Client: The target is a DUF2642 domain-containing protein from a Syntrophomonadaceae bacterium: MDGRRLFTLLLLLILIRSKSQPLPNPDLPPAPMKFGDHLLTLINHQVTVHTTSSSSFQGILTAVNPDFLTLSQRVNPPQAAFIPLHMIAAVTVSVPQLFSPE

The starting design is an 87-residue minibinder: SEEELDKKGSEFFKKIAELFEEIQRRAKEQRPKSSKEFIEIVREVMKESGLNSAFSVEKNKNGNNVLVFTFFLPGGIILIIKAVATD

Predicted starting complex, target first:
């Protein structure tokens, strides 16, 4: 197993964790949303995948499996990108807001 | 081995999650009034973490600070998290 499988497992764990964490007690004041909660909701959110060939692919993350990931690209005409994990050098994830003064 | 790499990755991911939780905890405690003050909290936590990581700050088109977290995962993949900090 190389680092591509590890990366796939990490992304999958992030996505699964997002779906399985309800608020523990609705009667308490809501806790501030953790940065990790934003990451765990990234399925259906935009990412950029940078390949070892210097290409980049931007789209909505729709699936991750051991051999490739799938991005849905909102272009004309609409496209799906299937990116082999062995070609991935980096993944950029954008979080809309981490800090706002109160 | 494959099992060792999977264990190292899972531990690394747990440490990344703990890092962001600690940033959040300190921000709730210290109540920074600006993105500059928040960035200093991030720098301290990143320095204390000992993770194979880097932190930098950029400006976006709107003039807001963009916090750039770079993590060098076991197995050679780079994870980059970009997050906006607004004043």
């Amino acid at each position: 197993m190389d680092g591509r499988r590890l990366f796939t497992l990490l992304l999958l764990l992030i996505l699964i964790r997002s779906k399985s964490q309800p608020l523990p007690n609705p009667d308490l004041p809501p806790a501030p949303m953790k940065f990790g909660d934003h990451l765990l909701t990234l399925i259906n959110h935009q990412v950029t995948v940078h390949t070892t060939s210097s290409s980049s692919f931007q789209g909505i993350l729709t699936a991750v499996n051991p051999d490739f990931l799938t991005l849905s690209q909102r272009v004309n005409p609409p496209q799906a990108a299937f990116i082999p994990l062995h070609m991935i050098a980096a993944v950029t994830v954008s979080v809309p807001q981490l800090f706002s003064p109160e | 081995s494959e099992e060792e790499l999977d264990k190292k990755g899972s531990e690394f991911f747990k440490k990344i999650a703990e890092l962001f939780e600690e940033i959040q905890r300190r921000a709730k405690e210290q109540r920074p009034k600006s993105s500059k003050e928040f960035i200093e909290i991030v720098r301290e936590v990143m320095k204390e973490s000992g993770l194979n990581s880097a932190f930098s700050v950029e400006k976006n088109k709107n003039g807001n600070n963009v916090l750039v977290f770079t993590f060098f995962l076991p197995g050679g993949i780079i994870l980059i998290i970009k997050a906006v900090a607004t004043d």

How does it sit?

Consultant: Every structure and binding effect here is computed rather than measured. The binder's third strand pairs with a target strand, through backbone hydrogen bonds from Ile78, Ile80 and Lys82 to target Ala89, Val91, Val93 and Val95. Binder Ser35, Phe38 and Ala83 gather around target Leu98 and Phe99. On the binder's first helix, Phe13 rests against target Leu10 and Ile14, and Glu21 forms a salt bridge with target Arg17.

Client: What do the binder edits Q24D, I80Q and A83K do?

Consultant: They are predicted to destabilize the complex greatly, leaving no reliable pose. Binder Gln24 has no lasting contact, but Ile80 lies against target Thr92 and Ala83 against target Leu98. A charged lysine may suit that leucine poorly, though the edits cannot be separated. The start remains the working design.

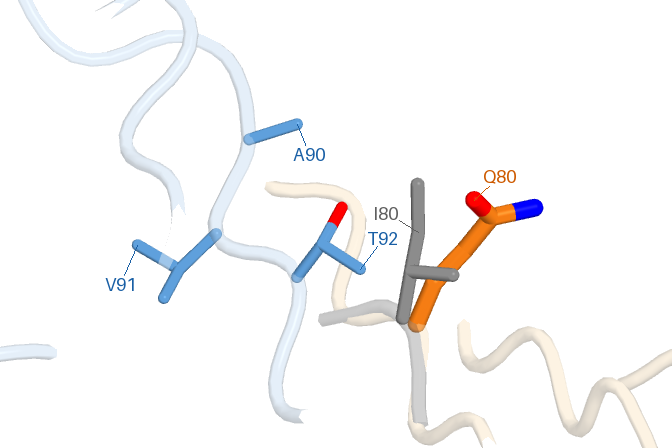
I80Q is overlaid on the earlier pose near target Ala90, Val91 and Thr92, with the old side chain gray, the new one orange and target residues blue. Dashes in these pictures mark polar contacts in a single prediction; only those that persist from model to model count as bonds in the text.

Client: And Q24V with S35D and F38L?

Consultant: This candidate is predicted to be strongly destabilizing and cannot be placed with confidence. On the second helix, Ser35 and Phe38 originally meet target Phe99, and Phe38 also covers target Leu98. Adding charge and removing a ring plausibly spoils that hydrophobic fit.

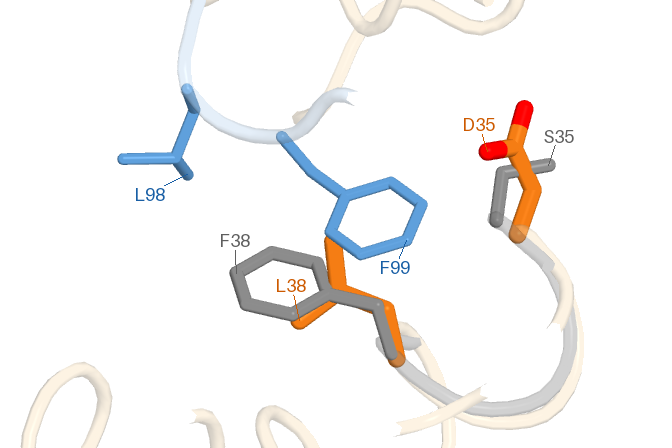
F38L and S35D are superimposed on the earlier pose beside target Leu98 and Phe99.

Client: What about F38H and I81V?

Consultant: The pair is predicted to destabilize the complex, and its pose is uncertain. Histidine is more polar than the phenylalanine lying against target Leu98 and Phe99, while valine shortens a side chain that only grazes target Val93 and Val95. Either could be responsible.

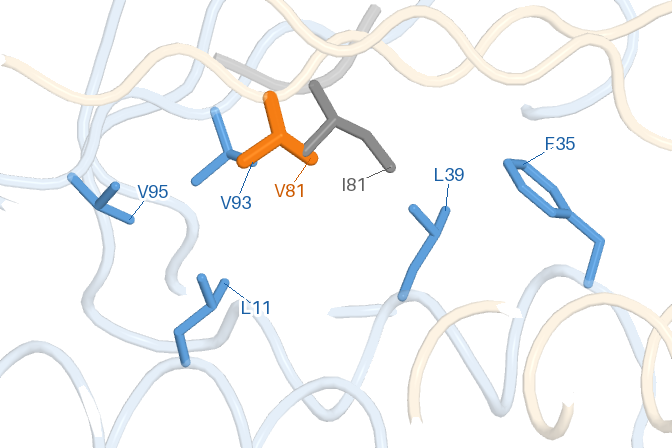
I81V appears with target Leu11, Phe35, Val93 and Val95.

Client: Suppose we combine S10W, Q24D and K82V?

Consultant: Severe destabilization is predicted, with no dependable pose. Binder Ser10 originally skims target Leu6 and Leu10, where tryptophan might be too bulky. Valine could keep Lys82's backbone bonds but might not reproduce its packing against target Thr92.

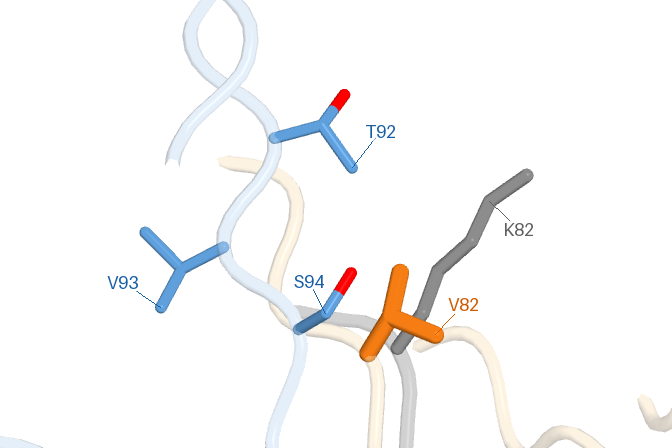
K82V is laid over the earlier pose near target Thr92, Val93 and Ser94.

Client: What does G9T do on the first helix?

Consultant: It is predicted to stabilize the complex greatly, and this candidate becomes the working design. Gly9 brushes target Leu6 and Leu10, whereas Thr9 brushes target His38 in a shifted pose. Binder Glu2 gains a salt bridge to target Lys34, and binder Asp6 settles against target Pro32 and Lys34. Binder Phe13 leaves target Leu10, and binder Ile77 leaves target Arg4 and Phe7. The benefit probably comes from this repositioning, since threonine itself touches so little.

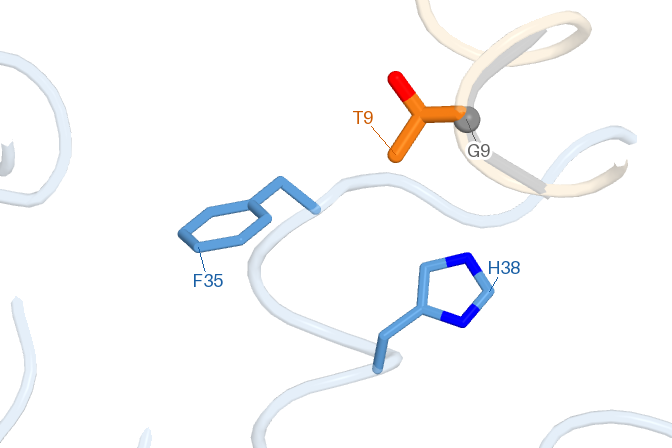
G9T is shown near target Phe35 and His38, with the old binder laid onto the new pose.

Client: How does I80S fare on the third strand?

Consultant: Predicted stability is about the same, so Ile80 stays. Serine keeps the backbone bonds to target Val91 and Val93 and the contact with target Thr92, although binder Val84 lets go of target Val95 and Pro96. Position 80 seems to contribute mainly through its backbone.

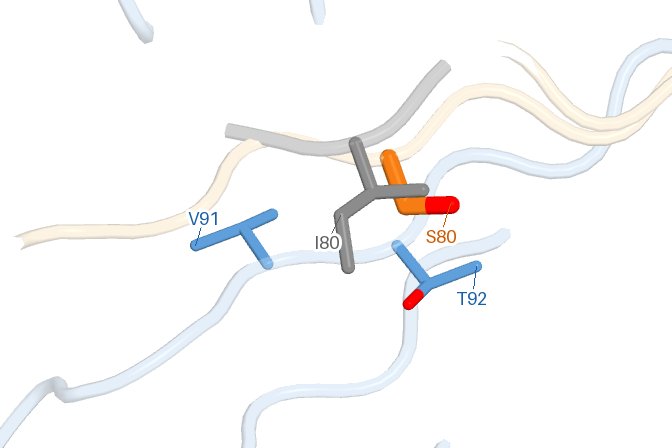
I80S is drawn beside target Val91 and Thr92.

Client: And F13S?

Consultant: That edit is predicted to destabilize the complex sharply. In the working design, Phe13 nestles against target Phe35 and His38. With serine no convincing pose emerges, suggesting that this aromatic packing anchors the helix.

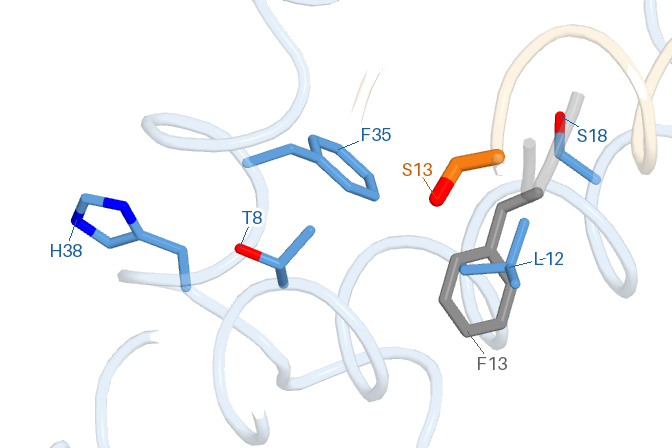
F13S appears among target Leu12, Ser18, Phe35 and His38.

Client: What about F13V together with F38Y?

Consultant: A large destabilization is predicted. Val13 reaches target His38 but not Phe35. Tyr38 keeps target Leu98 and Phe99 and adds target Arg4, while binder Ala85 loses target Phe99. The missing ring at position 13 would fit the serine result, but tyrosine may contribute too.

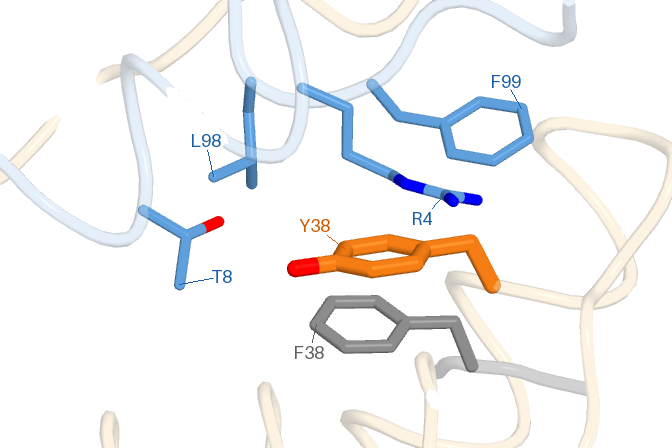
F38Y is shown with target Arg4, Thr8, Leu98 and Phe99.

Client: How do G76L, I81Y and D87S turn out?

Consultant: Together they are predicted to destabilize the complex heavily. Tyr81 gains packing against target Leu10 and Val93, while positions 76 and 87 remain marginal. The pose shifts, bringing binder Phe20 onto target Phe7 and Leu11 but breaking binder Glu2's salt bridge and binder Val84's backbone bond to target Val95. Such losses may outweigh the new packing.

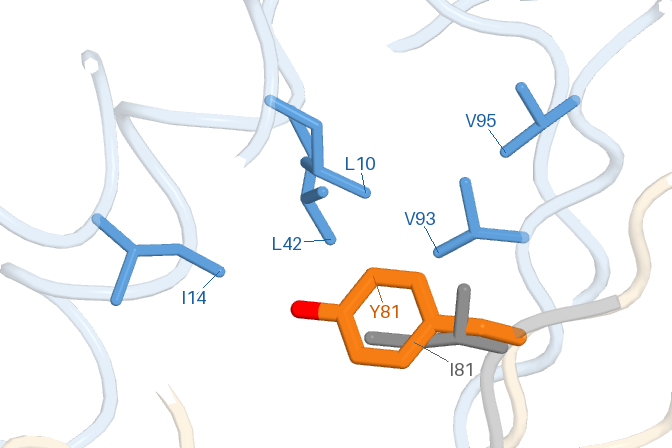
I81Y is drawn among target Leu10, Ile14, Leu42, Val93 and Val95.

Client: What happens with A83G and V84K, near the third strand's end?

Consultant: This candidate is predicted to stabilize the complex, and both edits join the working design. Gly83 only grazes target Leu98, where alanine sits against it. Lys84 keeps the backbone bonds to target Leu98 and Phe99 but drops valine's contacts with target Val95 and Pro96. Binder Phe38 also loses target Leu98. These thinner contacts do not explain the gain.

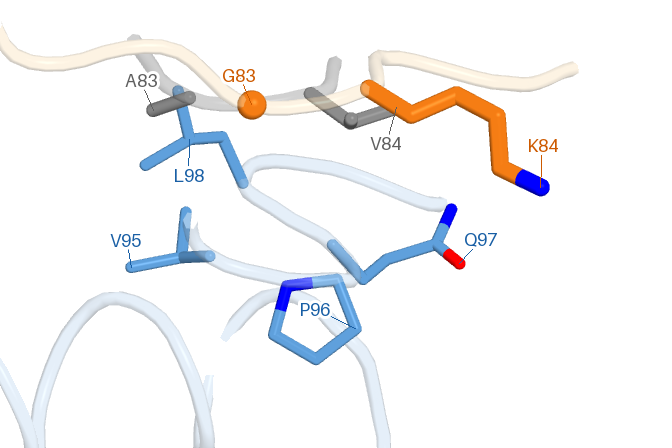
V84K and A83G appear alongside target Val95, Pro96, Gln97 and Leu98.

Client: And K14D, L79F and T86S?

Consultant: Stabilization is predicted, so all three are carried forward. On the first helix, Asp14 hydrogen-bonds to the backbone of target Ser18, which lysine hardly reaches. On the third strand, Phe79 presses against target Leu42, whereas leucine merely skims target Val91 and Val93. Ser86 preserves threonine's bonds to target Gln97 and Phe99, and binder Ile81 closes onto target Val93. Both the new hydrogen-bond acceptor and the fuller hydrophobic packing could help.

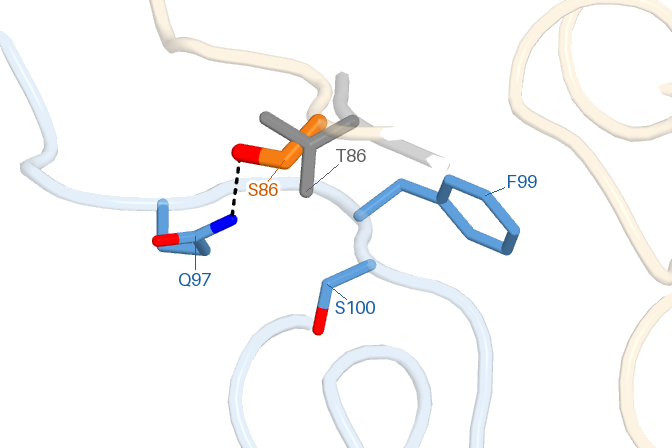
T86S is shown beside target Gln97, Phe99 and Ser100.

Client: What about E3R and F20G, both on the first helix?

Consultant: They are predicted to leave stability essentially unchanged and are not kept. Arg3 improves on glutamate's faint contact with target Pro32 and bonds to the backbone of target Pro30. Gly20 gives up phenylalanine's packing against target Phe7 and Leu11. The effects may cancel, or both may be small.

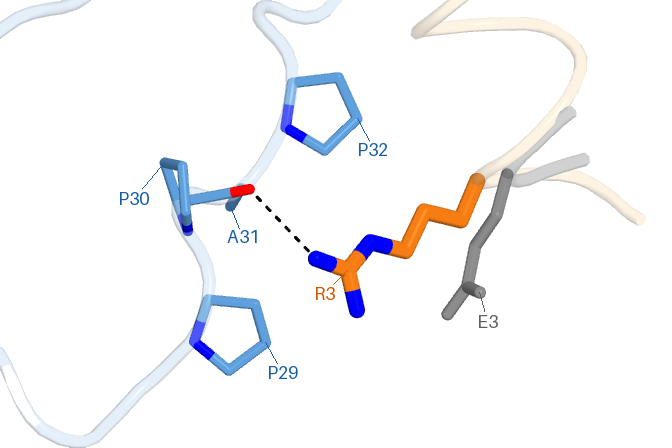
E3R appears next to target Pro29, Pro30, Ala31 and Pro32.

Client: How about F13K, F20N and P32N?

Consultant: The complex is predicted to be far less stable, without a trustworthy pose. Polar side chains replace binder Phe13 against target Phe35 and His38, binder Phe20 against target Phe7 and Leu11, and binder Pro32 against target Arg4 and Phe99. Losing Phe13 might suffice, judging from F13S.

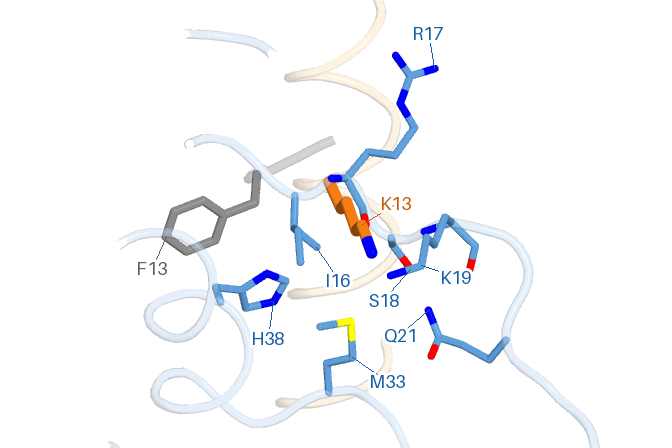
F13K is overlaid on the earlier pose near target Ser18, Met33 and His38.

Client: What does the charge reversal E21K do?

Consultant: It is predicted to be roughly neutral, and Glu21 stays. The salt bridge to target Arg17 disappears, and lysine finds no steady partner. That bridge apparently adds little, as is common when water competes for the charges.

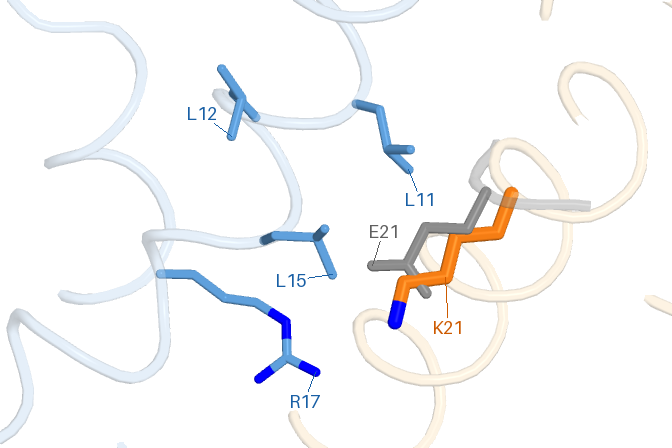
E21K is drawn with target Leu11, Leu12, Leu15 and Arg17.

Client: And K7F?

Consultant: Predicted stability hardly moves, so the working design stands. Either side chain leans on target Pro32 from the first helix, suggesting that lysine's hydrocarbon stem already serves as well as a ring.

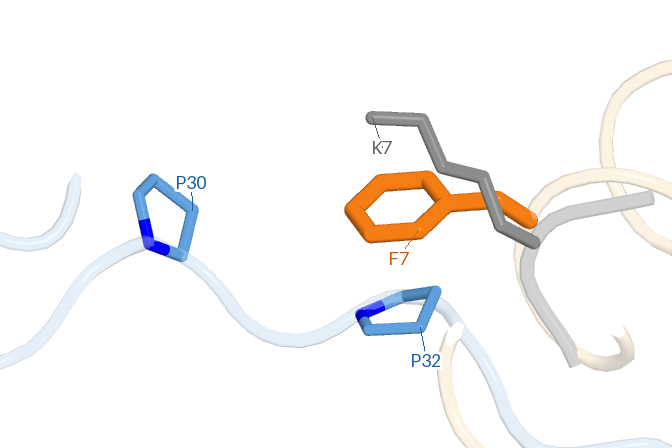
K7F is shown near target Pro30 and Pro32.

Client: What follows from F79N?

Consultant: It is predicted to destabilize the complex drastically. Phe79's ring lies against target Leu42, and with small, polar asparagine the binder has no reliable placement. This points to a need for hydrophobic bulk there.

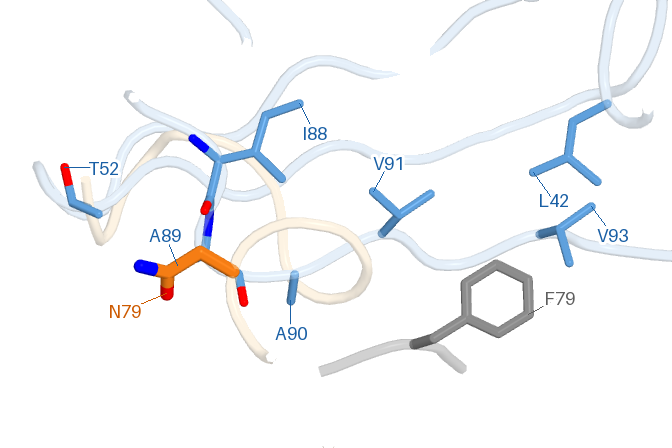
F79N is superimposed on the earlier pose among target Leu42, Ile88, Val91 and Val93.

Client: What about the loop edits K33Q and S86D?

Consultant: Neither stabilization nor destabilization is predicted, and they are left out. Position 33 stays at the fringe near target Pro101. Asp86 keeps serine's hydrogen bond to target Gln97 and backbone bond to target Phe99, which may be why it is tolerated.

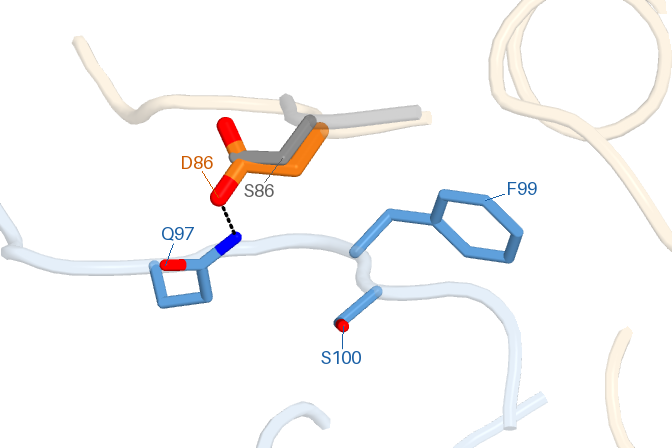
S86D appears with target Gln97, Phe99 and Ser100.

Client: And S10E on the first helix?

Consultant: The complex is predicted to be about as stable as before, so Ser10 remains. Glutamate trades a hydrogen bond to target Ser18 for packing against target Pro32 and His38, seemingly an even exchange.

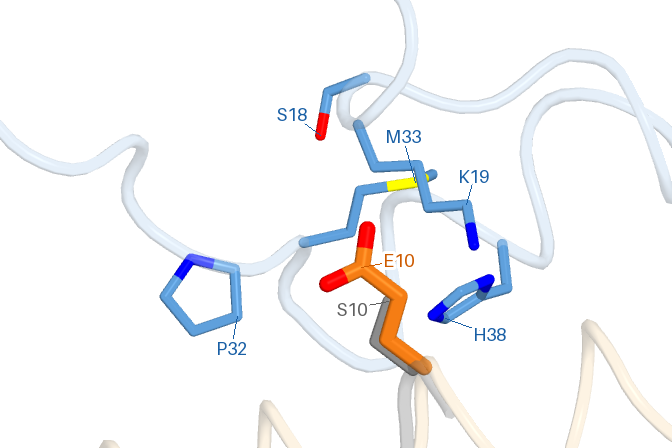
S10E is drawn among target Ser18, Pro32, Met33 and His38.

Client: Which design is best overall?

Consultant: The working design with G9T, K14D, L79F, A83G, V84K and T86S is predicted to form a far more stable complex than the start, with a confidently modelled interface. Its sequence is: SEEELDKKTSEFFDKIAELFEEIQRRAKEQRPKSSKEFIEIVREVMKESGLNSAFSVEKNKNGNNVLVFTFFLPGGIIFIIKGKASD

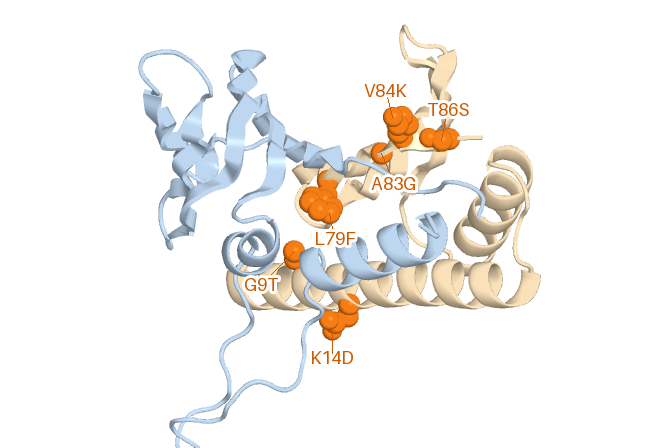
The whole final complex shows the target in pale blue and the binder in pale orange, with side chains that differ from the start as orange spheres.

Client: So what does this target want from a binder?

Consultant: The predictions favor a strand whose positions 78, 80 and 82 pair with the target backbone from Ala89 to Val95, continued by bonds from positions 84 and 86 to target Gln97, Leu98 and Phe99. They favor threonine over glycine at binder position 9, an aromatic ring at 13 against target Phe35 and His38, and a large hydrophobic side chain at 79 against target Leu42. Binder Asp14, Gly83 and Lys84 belong to favored combinations, though none is assessed alone. Binder Phe38 looks worth keeping beside target Phe99, since every candidate replacing it does worse, always alongside other edits.

Binder positions 7, 10, 21, 80 and 86 each tolerate a different side chain, and the salt bridge to target Arg17 appears dispensable. What the predictions most clearly disfavor is a small polar residue at binder position 13 or 79.